Q: The target is a LysR family transcriptional regulator from Pseudomonadota.

Target sequence: MLEGVTLNQLRTSIAAVDEGSFSAAGRKLRRARSVVSQTLANLEAQLGVKLFDRSARYPRLTEEGRSLLADARAVADHIDGFKARARAMKEGLEPELAKVLRAKW

Starting nanobody, numbered sequentially along the chain: QVQLVESGGGLVQAGGSLRLSCAASGRTSRIIAMGWFRQAPGKEREIVGAIIWKSGKTYYADSVRGRVTISRDYAQNTVYLQMNSLKPEDTAVYYCAASEPIGVIGDLDPDEIDYWGQGTQVTVSS

Structure prediction before any mutation:
């Protein structure tokens, strides 16, 4: 079941890789390392797929994790594009509204 | 399954600059981080600095902070070490390293490094 997958979980998985450690991801996200680790474990449980192999001292991305991380990045990019489009619409409306208000006599 | 080839080493006078390169080939898609280590005669191998492959975030040892820069070229699968203001104590064999596990380079655990280059000699004369 994928209904519980959140953007926070996806961004946490991206940060774990891009920051170079779970601890560094925690510093970026302003969360304890243990919260980062639990967030990723919850994501794995909801997906039914292991993203990280924790059998050795340091976690490694699984093949599934490498592939799904690419998908997670695409989702995050689309969300960022959605937000940027909304900001552009707000800026367009703001100048036009200002013209109408200034034009009143 | 990953090969690392260093180049750019040589002899340089104190105060000079040198740029090392490390080209990665083979199954590089799993590499999380790459870095530079060095080993002077009779010393243990020590980190110089590292870069997280996807984000470009860098780390530097205190002994070289402010004097070195690590960068990467995605298209060439290559990492660079630019060294400035070189000192005789920088004389060492410089090794490129690459790591698939998360946290290995950040915790300075060279025993867990997956791949090492053959090394390139840097000699800084007085």
């Amino acid at each position: 079941m994928l209904e519980g997958v959140t953007l926070n979980q996806l961004r946490t998985s991206i940060a774990a890789v891009d920051e170079g450690s779970f601890s560094a991801a925690g510093r970026k996200l302003r969360r304890a390392r243990s919260v980062v680790s639990q967030t990723l474990a919850n994501l794995e449980a909801q997906l039914g797929v292991k993203l990280f192999d924790r059998s050795a001292r340091y976690p490694r991305l699984t093949e599934e994790g490498r592939s799904l991380l690419a998908d997670a990045r695409a989702v995050a990019d689309h969300i960022d594009g959605f937000k940027a489009r909304a900001r552009a619409m707000k800026e367009g409306l703001e100048p036009e509204l200002a013209k109408v208000l200034r034009a009143k006599w | 399954q990953v090969q690392l080839v260093e180049s750019g080493g040589g002899l340089v006078q104190a105060g000079g600059s040198l740029r090392l390169s490390c080209a990665a080939s083979g199954r590089t898609s799993r590499i999380i981080a790459m870095g530079w280590f060095r080993q002077a005669p009779g010393k243990e191998r020590e980190i110089v600095g590292a870069i997280i492959w996807k984000s470009g975030k860098t780390y530097y040892a205190d002994s070289v902070r402010g004097r070195v820069t690590i960068s990467r070229d995605y298209a060439q699968n290559t990492v660079y070490l630019q060294m400035n203001s070189l000192k005789p104590e920088d004389t060492a064999v410089y090794y490129c390293a690459a790591s698939e596990p998360i946290g290995v380079i950040g915790d300075l655990d060279p025993d867990e490094i997956d791949y090492w280059g053959q090394g390139t000699q840097v000699t800084v004369s007085s």

A: All structures and binding outcomes here are predictions, with no experimental measurements behind them.

Q: What does G103R do in the binder's CDR3?

A: Gly103 makes a backbone-to-backbone hydrogen bond with target Gly20. With arginine, predicted binding is far weaker, and the start remains the running best. No reliable pose emerges, so contacts cannot explain the loss.

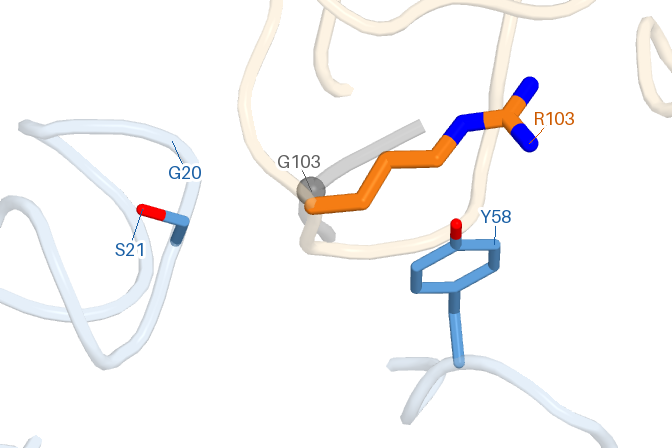
G103R near target Gly20, Ser21 and Tyr58, with the old side chain gray, the new one orange and target residues blue. Throughout, dashed lines are the polar contacts of just the one model drawn; the description keeps to bonds found in a majority of the models.

Q: How about K54V+K57R+D107Y?

A: In CDR2, Lys54 grazes target Asp18 and Arg73, and Lys57 forms a salt bridge with target Glu19. In CDR3, Asp107 lies against target Tyr58 and hydrogen-bonds to it. This design comes out far behind in the prediction. Its placement is uncertain, and no single swap can be blamed.

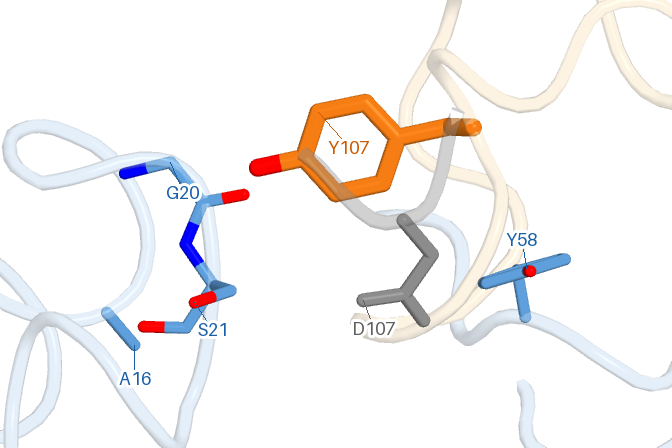
D107Y overlaid on the earlier pose, near target Ala16, Gly20, Ser21 and Tyr58.

Q: And S55N+V104W+D107S?

A: Ser55 in CDR2 touches target Asp18 and hydrogen-bonds to its backbone, while binder Val104 and Asp107 both contact target Tyr58. Computed binding goes down sharply. Without a dependable model of the complex, the cause stays open.

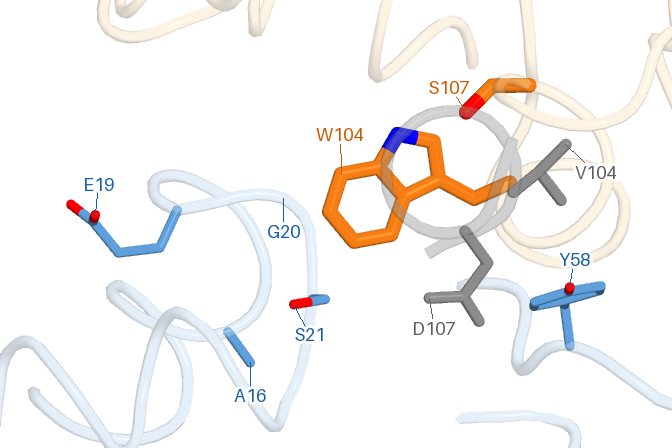
V104W+D107S overlaid on the earlier pose, near target Ala16, Glu19, Gly20, Ser21 and Tyr58.

Q: What happens with K54S alone?

A: Binder Lys54 has only glancing contact with target Asp18 and Arg73. With serine, predicted binding is far stronger, and this becomes the running best. Ser54 hydrogen-bonds to Asp18, on a target helix. A short hydroxyl side chain probably fits here better than a long, flexible lysine, and it also removes a positive charge near Arg73.

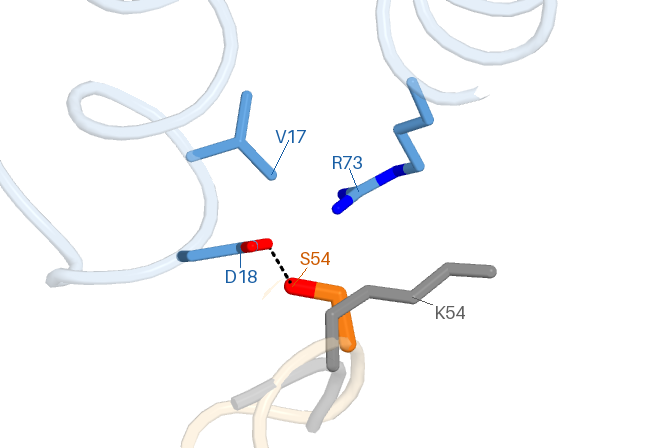
K54S beside target Val17, Asp18 and Arg73.

Q: With Ser54 in place, how does G103R fare?

A: Binder Gly103 still bonds to the backbone of target Gly20. The design is a much poorer predicted binder than the running best. Arg103 keeps that bond and rests against target Tyr58, but binder Val104 loses Tyr58 and binder Tyr59 loses its hydrogen bond to target Glu19. CDR1 gains contacts with target Leu61 and Arg66, suggesting that in this setting the arginine shifts the whole interface.

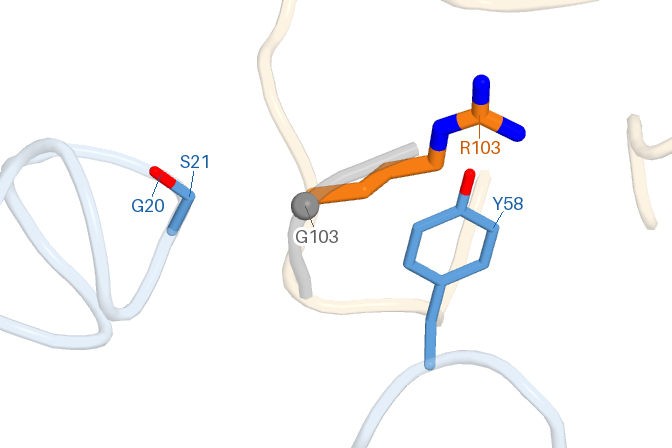
G103R beside target Gly20, Ser21 and Tyr58.

Q: What about R30F in CDR1?

A: Arg30 forms a salt bridge with target Glu63 but also lies against the like-charged target Arg66. Predicted binding is about the same, so the swap is not kept. Phe30 rests on both helix residues. Packing and relief from repulsion may roughly repay the lost salt bridge.

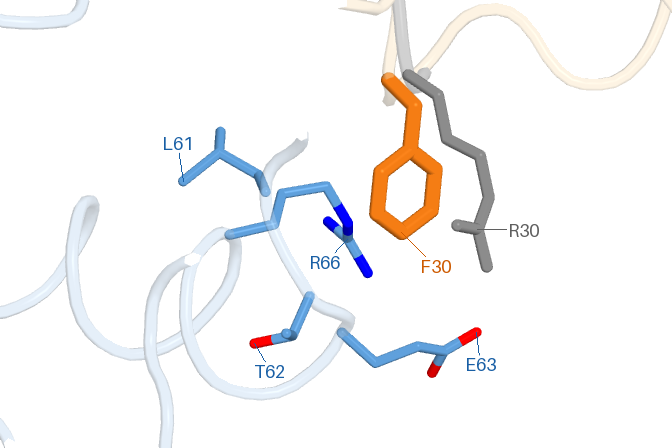
R30F beside target Leu61, Thr62, Glu63 and Arg66.

Q: What does D114Q do?

A: Asp114 in CDR3 pairs with the opposite charge of target Arg60. The swap is predicted to impair binding severely. No trustworthy pose results, but neutral glutamine cannot form a salt bridge, which suggests that this pair is an anchor.

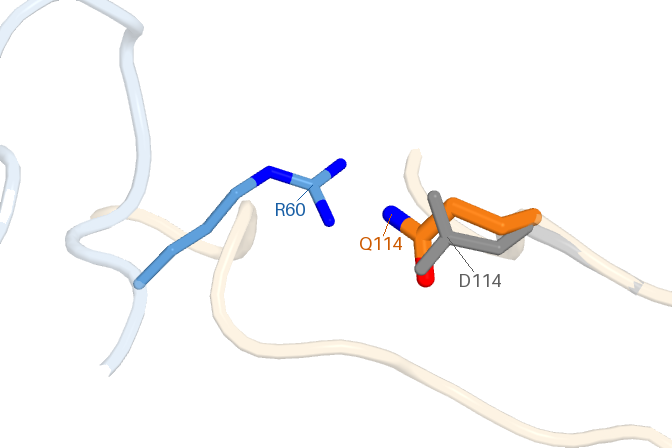
D114Q overlaid on the earlier pose, near target Arg60.

Q: And S55G+G103R+E112K?

A: Binder Ser55 and Gly103 hydrogen-bond to the target backbone at Asp18 and Gly20 respectively, and Glu112 in CDR3 touches target Tyr58. Computed binding goes down steeply, leaving K54S as the running best. The binder has no well-defined placement, and the swaps' effects cannot be separated.

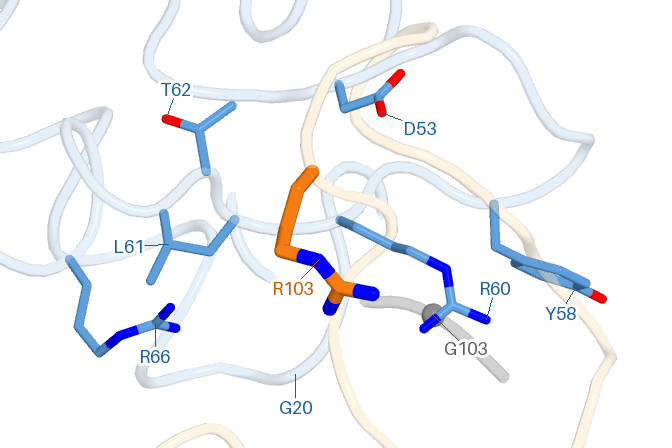
G103R overlaid on the earlier pose, with target Gly20, Tyr58, Arg60 and Leu61 among the residues drawn.

Q: How does R30F+P101I+G103R do?

A: Binder Arg30 meets target Glu63 and Arg66, Pro101 in CDR3 sits against target Tyr58 and Arg60, and Gly103 bonds to target Gly20. The design comes out ahead in the prediction, and all three swaps join the running best.

Phe30 and Ile101 touch the same partners as their predecessors. Arg103 keeps the backbone bond and adds packing and a hydrogen bond with Tyr58, which binder Val104 and Asp109 release. Binder Ile102 gains packing with target Pro59 and Arg60. Since R30F alone is neutral and G103R alone is harmful, context seems to matter. Replacing the rigid proline may let the loop accommodate arginine, though no design isolates P101I.

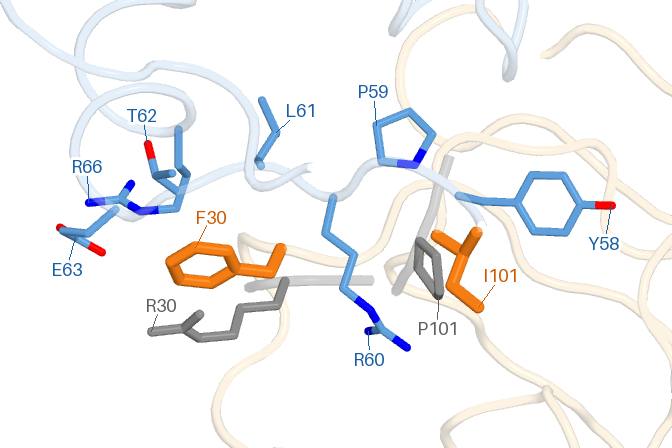
R30F+P101I beside target Tyr58 through Glu63 and Arg66.

Q: What about S29W+I32V+R103L?

A: In CDR1, Ser29 touches target Arg66 and Ile32 touches target Leu61, while binder Arg103 engages target Gly20 and Tyr58. Predicted binding is far weaker, with no credible pose. Leucine's side chain cannot hydrogen-bond to Tyr58, but the bulky tryptophan or shorter valine could equally be responsible.

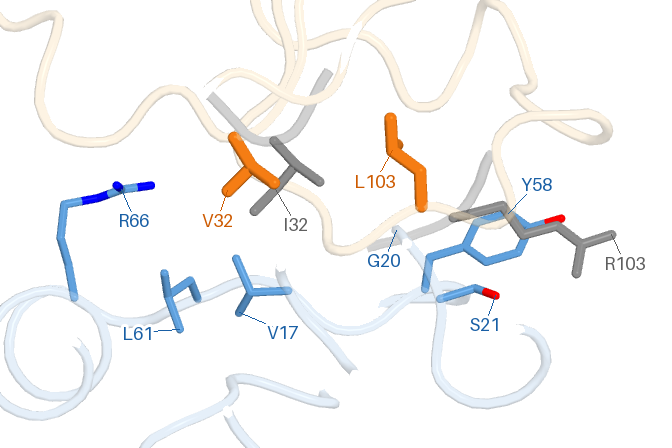
I32V+R103L near target Val17, Gly20, Ser21, Tyr58, Leu61 and Arg66.

Q: What comes of P110Q?

A: Pro110 in CDR3 has no lasting contact with the target. Computed binding is essentially unchanged, and proline stays. Glutamine finds no steady partner either, which probably explains the tolerance.

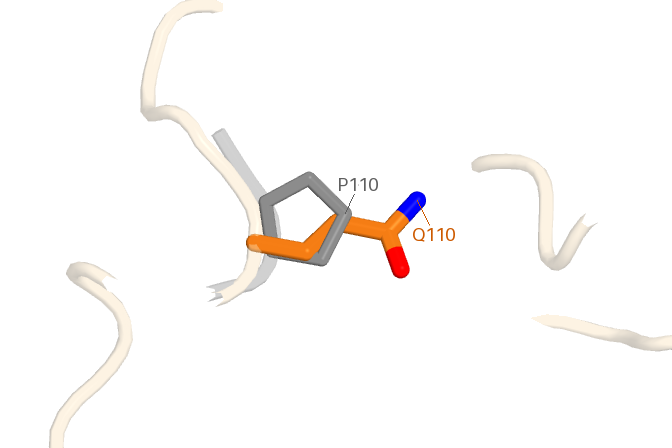
P110Q, with no target residue near enough to draw.

Q: How about F30S?

A: Binder Phe30 lies against target Glu63 and Arg66. The serine design is a far poorer predicted binder. Ser30 only brushes Arg66, so it is probably too small to cover this patch of helix.

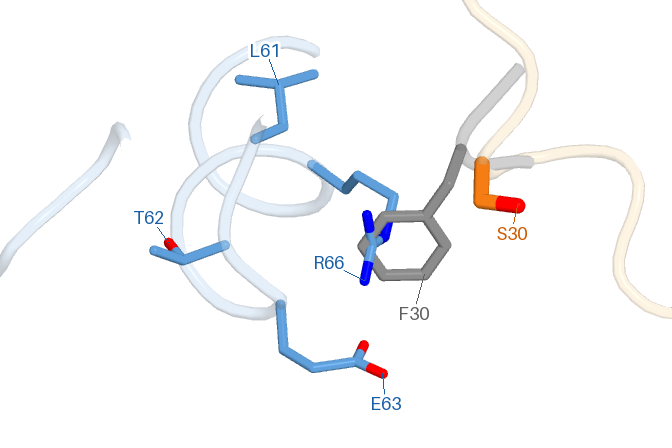
F30S beside target Leu61, Thr62, Glu63 and Arg66.

Q: And F30R, restoring the starting residue?

A: This again replaces the ring resting on target Glu63 and Arg66. It comes out far behind in the prediction, so Phe30 stays. Arg30 regains the Glu63 salt bridge, along with the like charge beside Arg66. Elsewhere, binder Ile52, Ile102 and Leu108 lose packing with target Gly20, Phe22 and Tyr58 respectively, although binder Val104 gains a backbone bond to Gly20. Arginine and phenylalanine tie alongside Pro101 and Gly103, so the preference at position 30 appears to depend on CDR3.

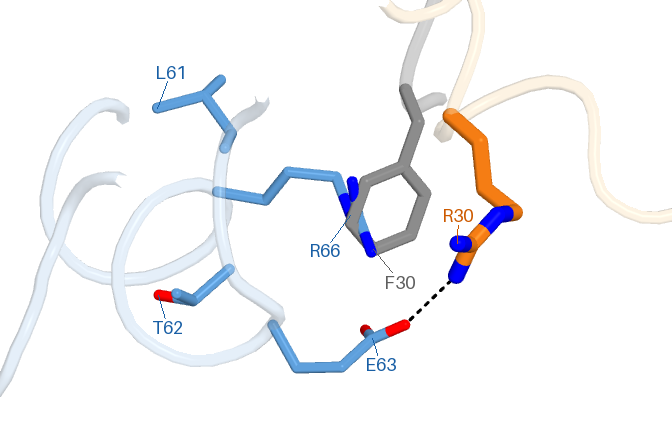
F30R beside target Leu61, Thr62, Glu63 and Arg66.

Q: What does I101R do?

A: Binder Ile101 nestles against target Tyr58 and Arg60. The swap is predicted to impair binding. Arg101 keeps both contacts and adds a hydrogen bond to the Tyr58 backbone, but it brings positive charge close to Arg60, and binder Ile102 loses its contact there. Repulsion probably outweighs the new bond.

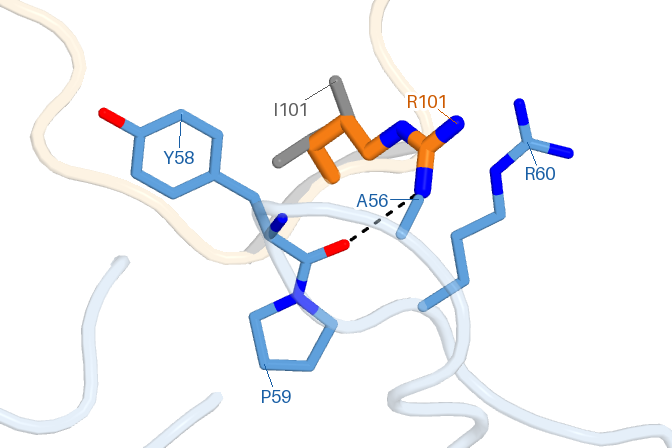
I101R beside target Ala56, Tyr58, Pro59 and Arg60.

Q: How does K57Y fare?

A: Binder Lys57 lies along target Glu19 and forms a salt bridge with it. Predicted binding is weaker with tyrosine. The new side chain makes no persistent target contact, so the lost charge pair is the likely cost.

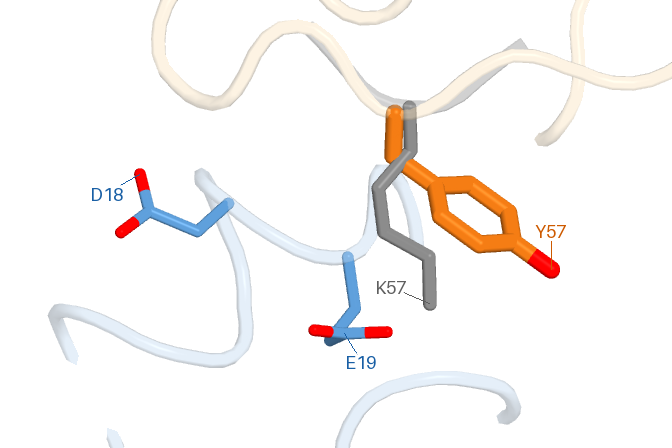
K57Y near target Asp18 and Glu19.

Q: What about E112K by itself?

A: In the running best, binder Glu112 forms a salt bridge with target Arg57. Computed binding goes down sharply. Lys112 touches target Tyr58 instead, and binder Leu108 loses its contact with that ring. Reversing the charge probably turns attraction to Arg57 into repulsion.

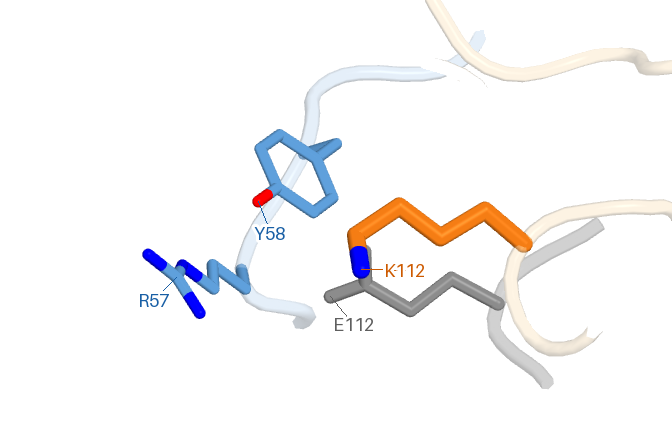
E112K beside target Arg57 and Tyr58.

Q: And A33S?

A: Ala33 in CDR1 makes no steady contact with the target. The swap is predicted to improve binding and joins the running best. Ser33 has no regular target partner either, but binder Ile102 now reaches target Leu61, and binder Val104 gains packing and a backbone hydrogen bond with target Gly20. The effect is presumably indirect, perhaps through how CDR3 sits.

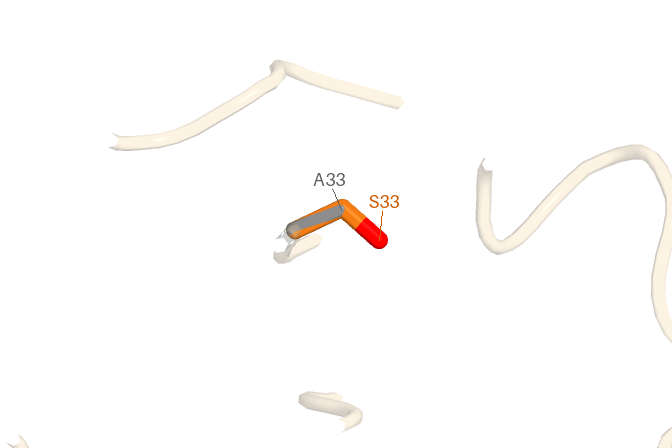
A33S, with no target residue near enough to draw.

Q: Which design is best overall?

A: The one carrying R30F+A33S+K54S+P101I+G103R. Its predicted binding is far stronger than the start's, and its interface is modelled with confidence.

Final sequence: QVQLVESGGGLVQAGGSLRLSCAASGRTSFIISMGWFRQAPGKEREIVGAIIWSSGKTYYADSVRGRVTISRDYAQNTVYLQMNSLKPEDTAVYYCAASEIIRVIGDLDPDEIDYWGQGTQVTVSS

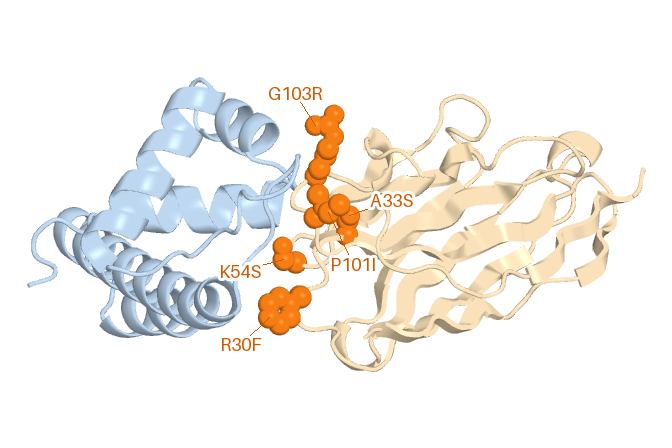
The whole final complex, with the target pale blue, the binder pale orange and side chains that differ from the start as orange spheres.

Q: What does this target want from a binder?

A: The predictions favor a CDR3 with a hydrophobic center and acidic flanks. Binder Ile101 covers target Tyr58 and Arg60, while Ile102 sits among target Ser21, Phe22, Phe52 and Pro59 through Leu61. The backbones of binder Arg103 and Val104 bond to target Gly20. On the flanks, Glu100 and Asp114 pair with target Arg60, and Glu112 with target Arg57.

In CDR2, they favor small hydroxyl side chains, Ser54 and Ser55, at target Asp18, and a positive Lys57 at target Glu19. In CDR1, they favor a large, uncharged Phe30 across target Glu63 and Arg66, with Ser33 apparently helping indirectly.

They argue against neutralizing binder Asp114, reversing the charge of Glu112, replacing Lys57 with tyrosine, putting positive charge at position 101 or shrinking Phe30 to serine. Arg103 comes out ahead only in the company of Phe30 and Ile101, so the predictions favor keeping those three together.